# Mutating a minibinder against a bacterial DUF6922 protein

A phenylalanine, flanked by tyrosines and a tryptophan on one helix, marks the binding site on this bacterial DUF6922 domain-containing protein. A 94-residue minibinder was mutated against that site, and each mutant was compared with the current lead, the best design up to that point. All structures and binding outcomes here were predictions, with no experiment behind them.

Target sequence: MNKIPEKLQVLFPSTEIQNLDTKKDKNYIIQTLVKNSTLEGWNWMLKNYSSEDISSTIKKSRILTPKEIYFWCYYLNIPQKEVLCLNKDLQKMPRTSWAY

Starting binder: GEEEVRRLLRRVKREVEEAAEAGRAEEAVERLQRRHPHLFQGLIGIAADHLMKFRERGAESEEAKREFVESFMKFFESLALGQAQVEAEEAAAN

The two are predicted to dock like this:
Amino acid sequence: MNKIPEKLQVLFPSTEIQNLDTKKDKNYIIQTLVKNSTLEGWNWMLKNYSSEDISSTIKKSRILTPKEIYFWCYYLNIPQKEVLCLNKDLQKMPRTSWAY
Amino acid sequence: GEEEVRRLLRRVKREVEEAAEAGRAEEAVERLQRRHPHLFQGLIGIAADHLMKFRERGAESEEAKREFVESFMKFFESLALGQAQVEAEEAAAN
């Protein structure tokens, strides 16, 4: 897995990219790149993370919009009922029972 | 709705097939981006990845052309279905 290129720093306004661990922080990195998408950011993400990692992040995300999530659901064949942002039953649960 | 998306996908597939056959796949993708800016918003990197893989595989072979069309159309279909679902959801909310 390659380091995050320094030119992508602008996509991470709250964190210095040298402080990120691409394995430990993968959910945060994937969400940020989906949300603050640029050509280079998305290309780096697709080269460095598996569809399983991206799918797991999409399912658990609390910050992605339905527009962002629907594309990935169709593209990666993610069952929409497993996605937190699309499943009202999951949204009714207390936050302490949700994924991080 | 659904009939409109289906007509769009058929037209786009024909356009992409013809462009790939003529060696002009990049021009077709650029045209589609200009025609459908909301669909490609934030997703252009995936389109570029498909074009790069097509060129790397030797875009002259019929197999490579077929694979490019298939993979790009999966991407474009996902854009169109996702957008249609957003629009349906917004209409229901209003």

The binder's fourth helix initially lay along the target's K67, Y70, F71, Y74 and Y75, while its third helix reached W42.

## G to W at position 82

The binder's G82, in the fourth helix, only grazed the target's Y70, F71 and Y74. For G to W at this position, predicted binding was far lower. No reliable binding arrangement emerged. Glycine lets a helix lie very close to its partner, and the gap was probably too shallow for tryptophan.

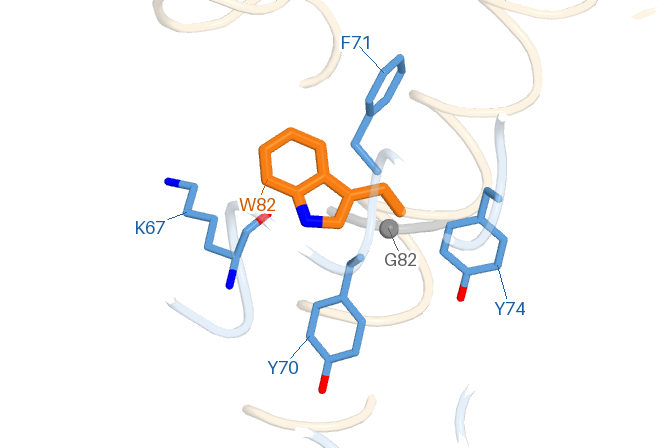
G to W at position 82 beside target K67, Y70, F71 and Y74, with the old side chain gray, the new one orange and target residues blue. In every panel, a dashed line is a polar contact in that particular model; the text counts only contacts that most of the models share.

## Q to D at position 83

The neighboring binder residue, Q83, brushed the target's K67. Aspartate greatly reduced modelled target engagement, leaving no dependable model of the complex. An acid near a lysine looks attractive, but short aspartate may not have reached its partner, and it also tends to weaken helices.

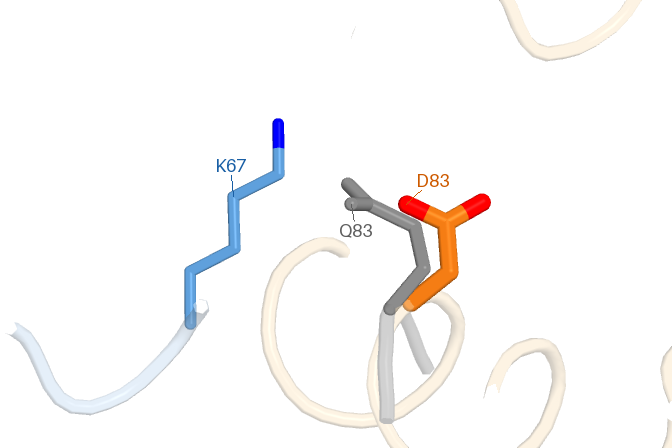
Q to D at position 83 near target K67, with the mutant laid onto the earlier design's pose.

## S to R at position 78

The binder's S78, also in the fourth helix, nestled against the target's F71, Y74 and Y75 and hydrogen-bonded to the Y75 backbone. The arginine form was predicted to grip the target far less tightly. It could not be placed with confidence, plausibly because a long, charged side chain did not fit where serine had tucked among the rings.

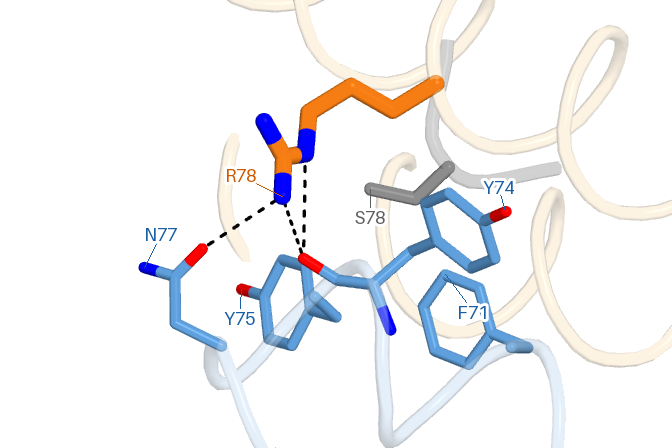
S to R at position 78 with target F71, Y74, Y75 and N77.

## G to A at position 82 and Q to M at position 85

The binder's G82 lightly touched the target's aromatic rings, while Q85 lay against Y70 and hydrogen-bonded to the target's Y74 and Q80. Of the current lead and this double mutant, the better predicted binder was the mutant, which became the lead.

A82 pressed against Y70 and F71, and M85 traded the hydrogen bonds for packing on Y70 and Y74. The binder's Q83 also gained a hydrogen bond to K67. A methyl group may have filled a gap too small for tryptophan, and methionine suits aromatic surfaces, but neither mutation could be credited alone.

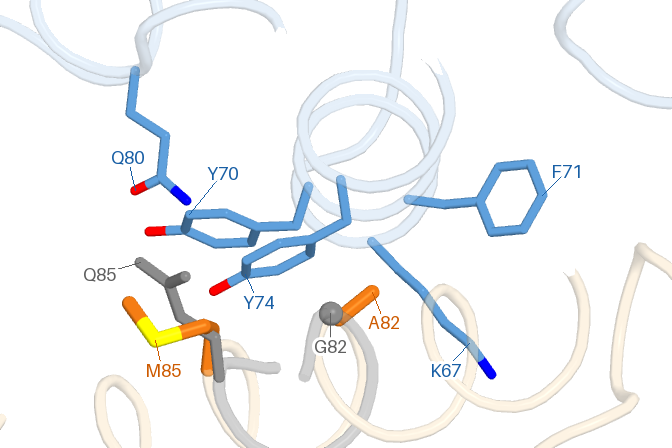
G to A at position 82 and Q to M at position 85 with target K67, Y70, F71, Y74 and Q80.

## A to V at position 20

A20, in the binder's first helix, had no lasting contact with the target. For A to V, predicted binding was about steady, and the lead was kept. Valine made no lasting contact either, so its extra bulk apparently had little bearing on the interface.

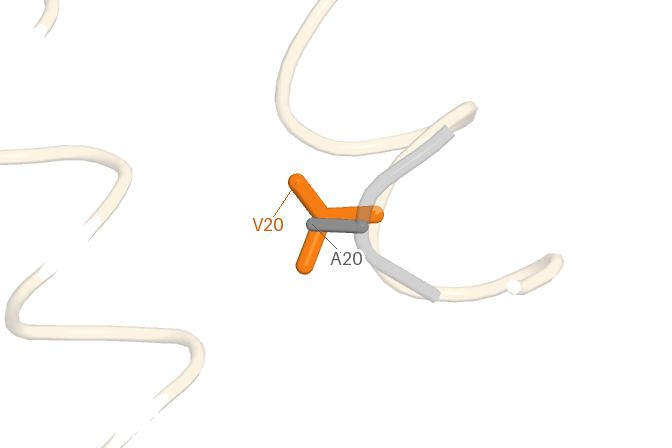
A to V at position 20, with no target residue close enough to draw.

## K to G at position 53 and E to M at position 89

K53, in the binder's third helix, rested on the target's L39, and E89, in the fourth, packed against and hydrogen-bonded to Y70. Together the mutations sharply reduced computed engagement relative to the current lead.

The binder sat differently, and neither new residue kept a steady contact. Glycine removes packing surface and loosens helices, while methionine cannot replace glutamate's hydrogen bond. Either loss could have been responsible.

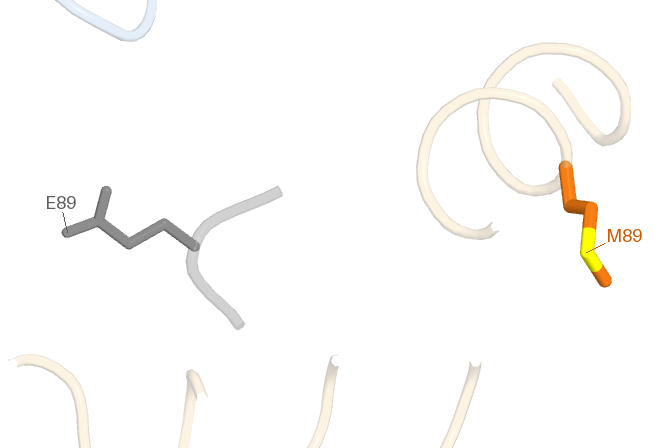
E to M at position 89, with the old binder laid onto the new pose and no target residue close enough to draw.

## Q to L at position 41

Q41, in a binder loop, made glancing contact with the target's K67. The leucine form was predicted to hold the target less tightly.

L41 packed against K67, but the binder shifted. Its I46 reached F71 and W72 and its K74 bonded to the Y75 backbone, while its D49 lost a hydrogen bond to the L39 backbone. These mixed changes did not clearly explain the decline.

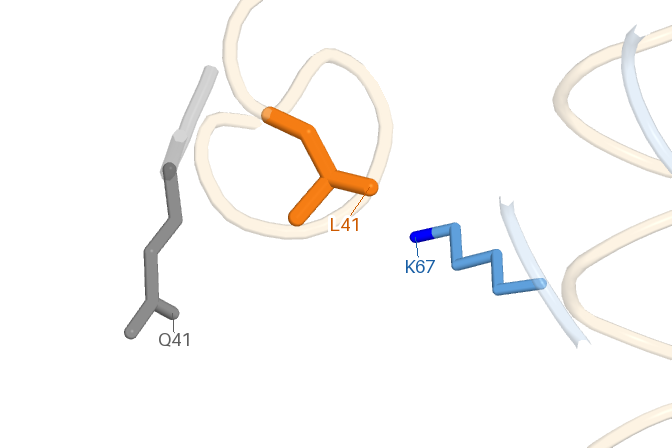
Q to L at position 41 beside target K67.

## L to F at position 79

L79, in the binder's fourth helix, lay against the target's F71. Between the current lead and the phenylalanine mutant, the better predicted binder was the lead. F79 still met F71 but found no new partner. The contacts did not explain the drop, though a rigid ring may have fitted less well than leucine.

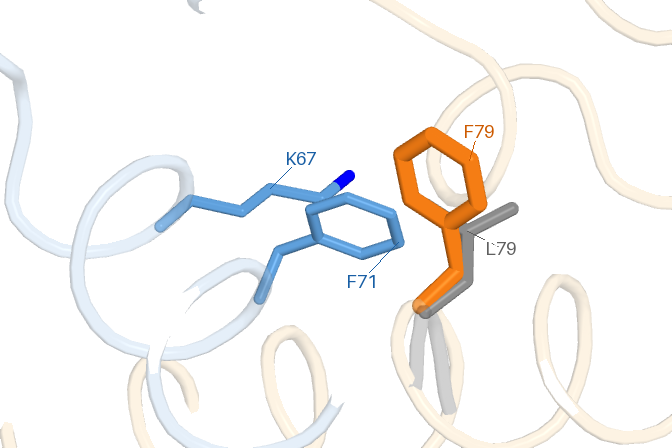
L to F at position 79 with target K67 and F71.

## L to E at position 79

The same leucine, resting on the target's F71, was next changed to glutamate. Predicted binding was much lower, and no trustworthy placement was found. Covering a carboxylate with a nonpolar ring would strip away its water without offering a charged partner. With the phenylalanine result, this suggested that both shape and hydrophobicity mattered here.

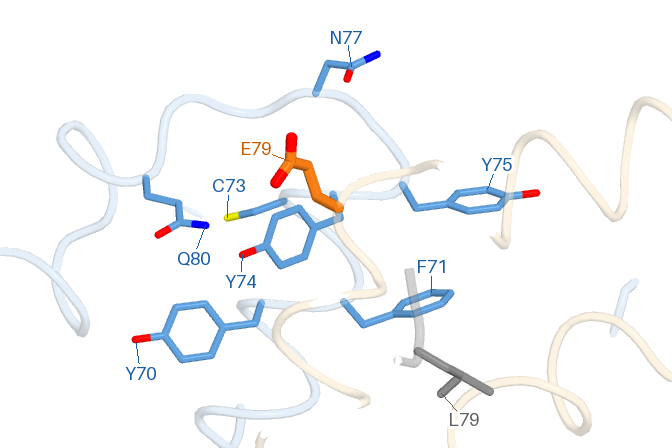
L to E at position 79, laid onto the earlier design's pose, with target Y70, F71, C73, Y74, Y75, N77 and Q80.

## D to Y at position 49

D49, in the binder's third helix, touched the target's T38 and L39 and hydrogen-bonded to the L39 backbone. Tyrosine improved modelled engagement, and this mutant became the current lead.

Y49 spread across the target's L39, W42 and L46. The binder shifted, bringing its I46 onto F71 and Y75 and its A48 onto L39. A broad ring probably suited this hydrophobic patch better than a small acid, enough to outweigh the lost hydrogen bond.

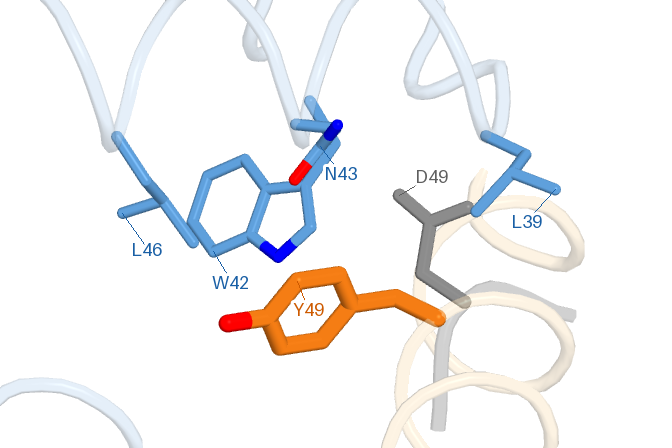
D to Y at position 49 with target L39, W42, N43 and L46, the old binder laid onto the new pose.

## L to K at position 43

The binder's L43, in the loop before the third helix, leaned on the target's F71. The lysine form was predicted to grip more tightly and took over as the lead.

K43 kept the F71 contact and also reached W72. Lysine's long hydrocarbon stem can lie along aromatic rings while its charged tip stays exposed. The target's nearby E68 might have welcomed that charge, although no salt bridge was seen.

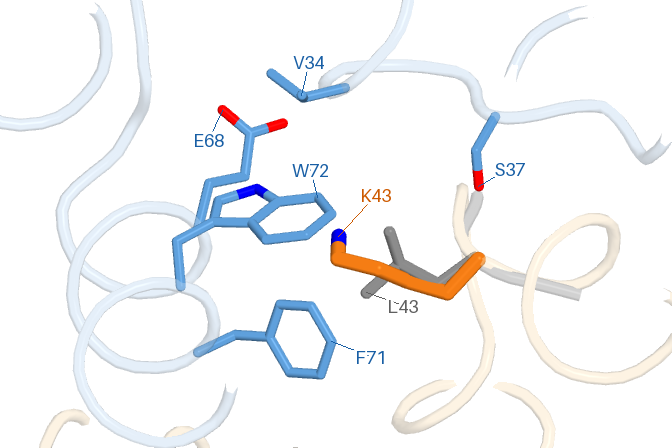
L to K at position 43 with target V34, S37, E68, F71 and W72.

## K to R at position 74 and M to F at position 85

In the current lead's fourth helix, K74 hydrogen-bonded to the backbone of the target's Y74, and M85 rested on Y70. Of the lead and the double mutant, the better predicted binder was the lead, by a wide margin.

R74 bonded to the target's Y75 backbone and packed on that residue, while F85 stayed on Y70. The binder's M52 gained contact with the target's N43, and A82 with Y74. However, the binder's G42 and I46 lost hold of S37, and Y49 left L39. The bulkier pair may have disturbed the other side of the interface, but the individual effects were not separable.

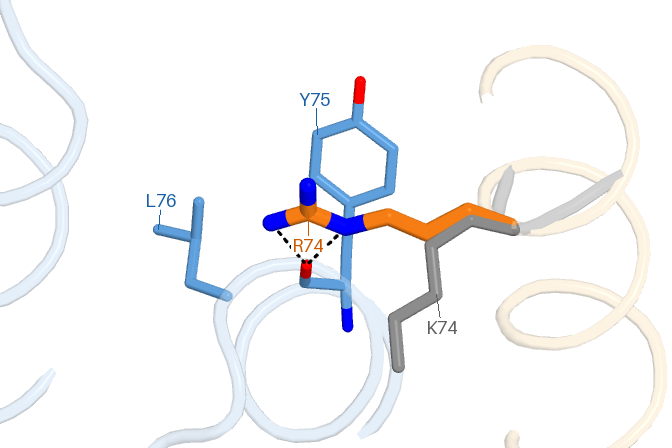
K to R at position 74 with target Y75 and L76, the old binder laid onto the new pose.

## M to L at position 85

The binder's M85, lying on the target's Y70, was then mutated alone. For M to L, predicted binding was essentially unchanged, so methionine stayed. L85 kept the Y70 contact, and the binder's A82 gained one with Y74. Either medium-sized nonpolar side chain seemed adequate here.

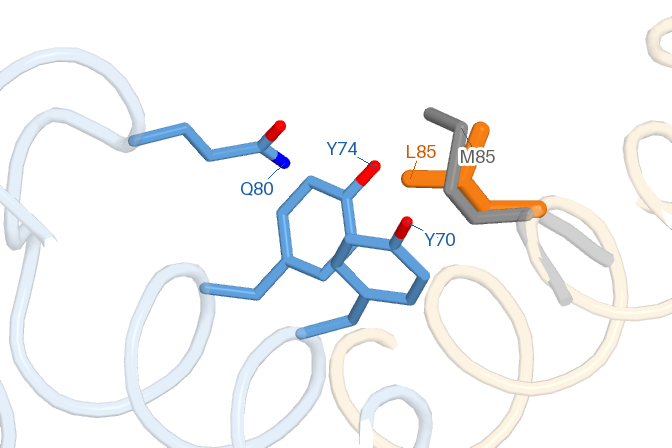
M to L at position 85 with target Y70, Y74 and Q80.

## G to S at position 42 and H to M at position 50

The binder's loop residue G42 shared a backbone hydrogen bond with the target's S37, and H50, in the third helix, hydrogen-bonded to Y75. Computed engagement of the double mutant was comparable to that of the current lead, which was retained.

S42 preserved the S37 bond and added one to the target's K35 backbone, while M50 had no stable contact. Gain and loss may have cancelled, or both may have mattered little.

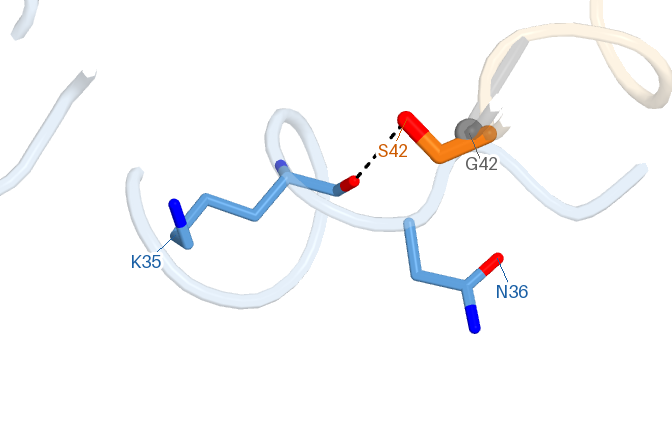
G to S at position 42 with target K35 and N36.

## V to T at position 86

V86, in the binder's fourth helix, sat against the target's K67. The threonine form was predicted to grip about as tightly, and the lead stood. T86 kept that contact, probably because threonine closely matches valine's branched shape.

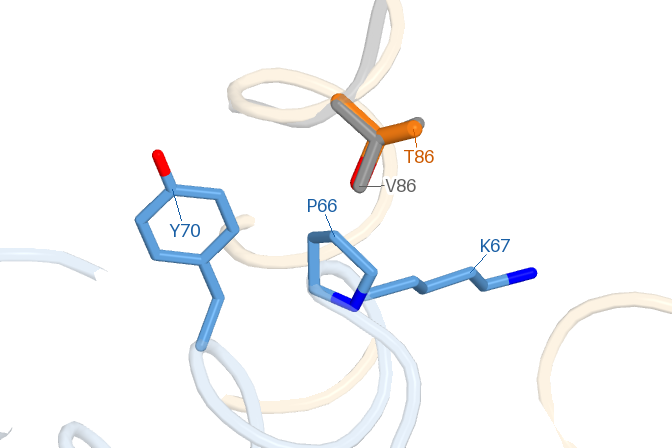
V to T at position 86 with target P66, K67 and Y70.

## F to I at position 75 and L to M at position 79

In the binder's fourth helix, F75 contacted the target's F71 and Y75, and L79 contacted F71. Between this double mutant and the current lead, the predictions preferred the lead.

Both new residues kept those partners, and the binder's K74 gained a bond to the Y75 backbone. Yet its G42 and G45 lost their backbone bonds to S37, and K43 lost W72. Reshaped packing around F71 may have unsettled the loop, though neither mutation was tested alone.

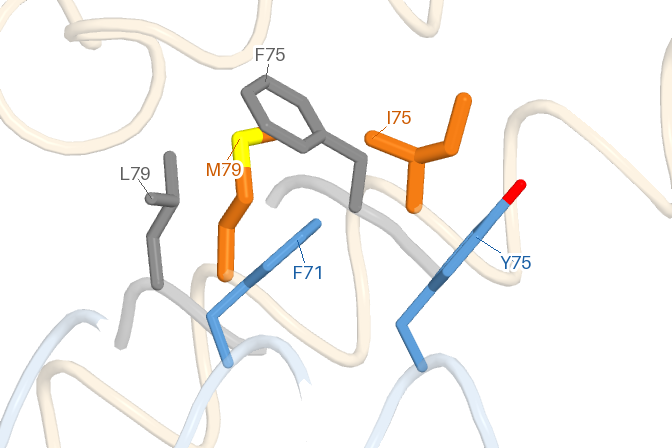
F to I at position 75 and L to M at position 79 with target F71 and Y75.

## The final design

The best design carried G to A at position 82, Q to M at position 85, D to Y at position 49 and L to K at position 43. Its predicted binding was far better than that of the starting binder, and its interface was modelled with confidence.

Final binder: GEEEVRRLLRRVKREVEEAAEAGRAEEAVERLQRRHPHLFQGKIGIAAYHLMKFRERGAESEEAKREFVESFMKFFESLALAQAMVEAEEAAAN

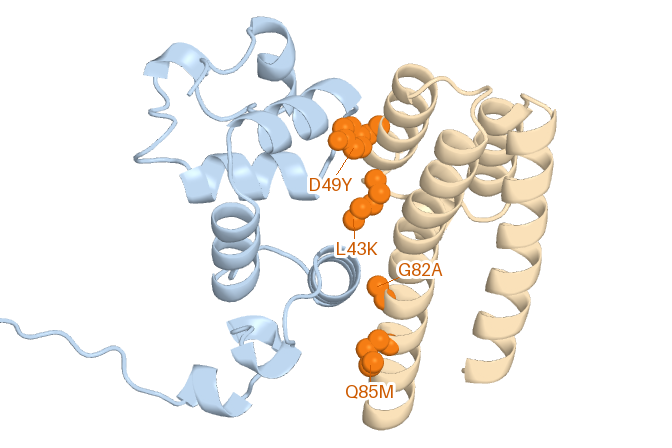
The final complex, with the target pale blue, the binder pale orange and side chains that differ from the start as orange spheres.

## What this target wants from a binder

The predictions favored close packing around the target's F71, supplied by the binder's K43, I46, F75, S78, L79 and A82. Binder positions 78 and 82 suited small side chains, 79 preferred leucine, and 43 benefited from a lysine that also reached W72. The target's L39, W42 and L46 patch favored tyrosine over aspartate at binder position 49. Methionine or leucine served at 85, and valine or threonine at 86.

Polar contacts framed this core: binder Q83 with target K67, binder E89 with target Y70, and the backbones of binder G42 and G45 with target S37. Mutants that lost the Y70 or S37 bonds were predicted to bind worse, although always with other changes present.

The predictions argued against tryptophan at binder position 82, arginine at 78, acids at 79 or 83, phenylalanine at 79 and leucine at 41. Extra bulk was favored on the L39 and W42 patch, but not where the fourth helix already lay close to the target's rings.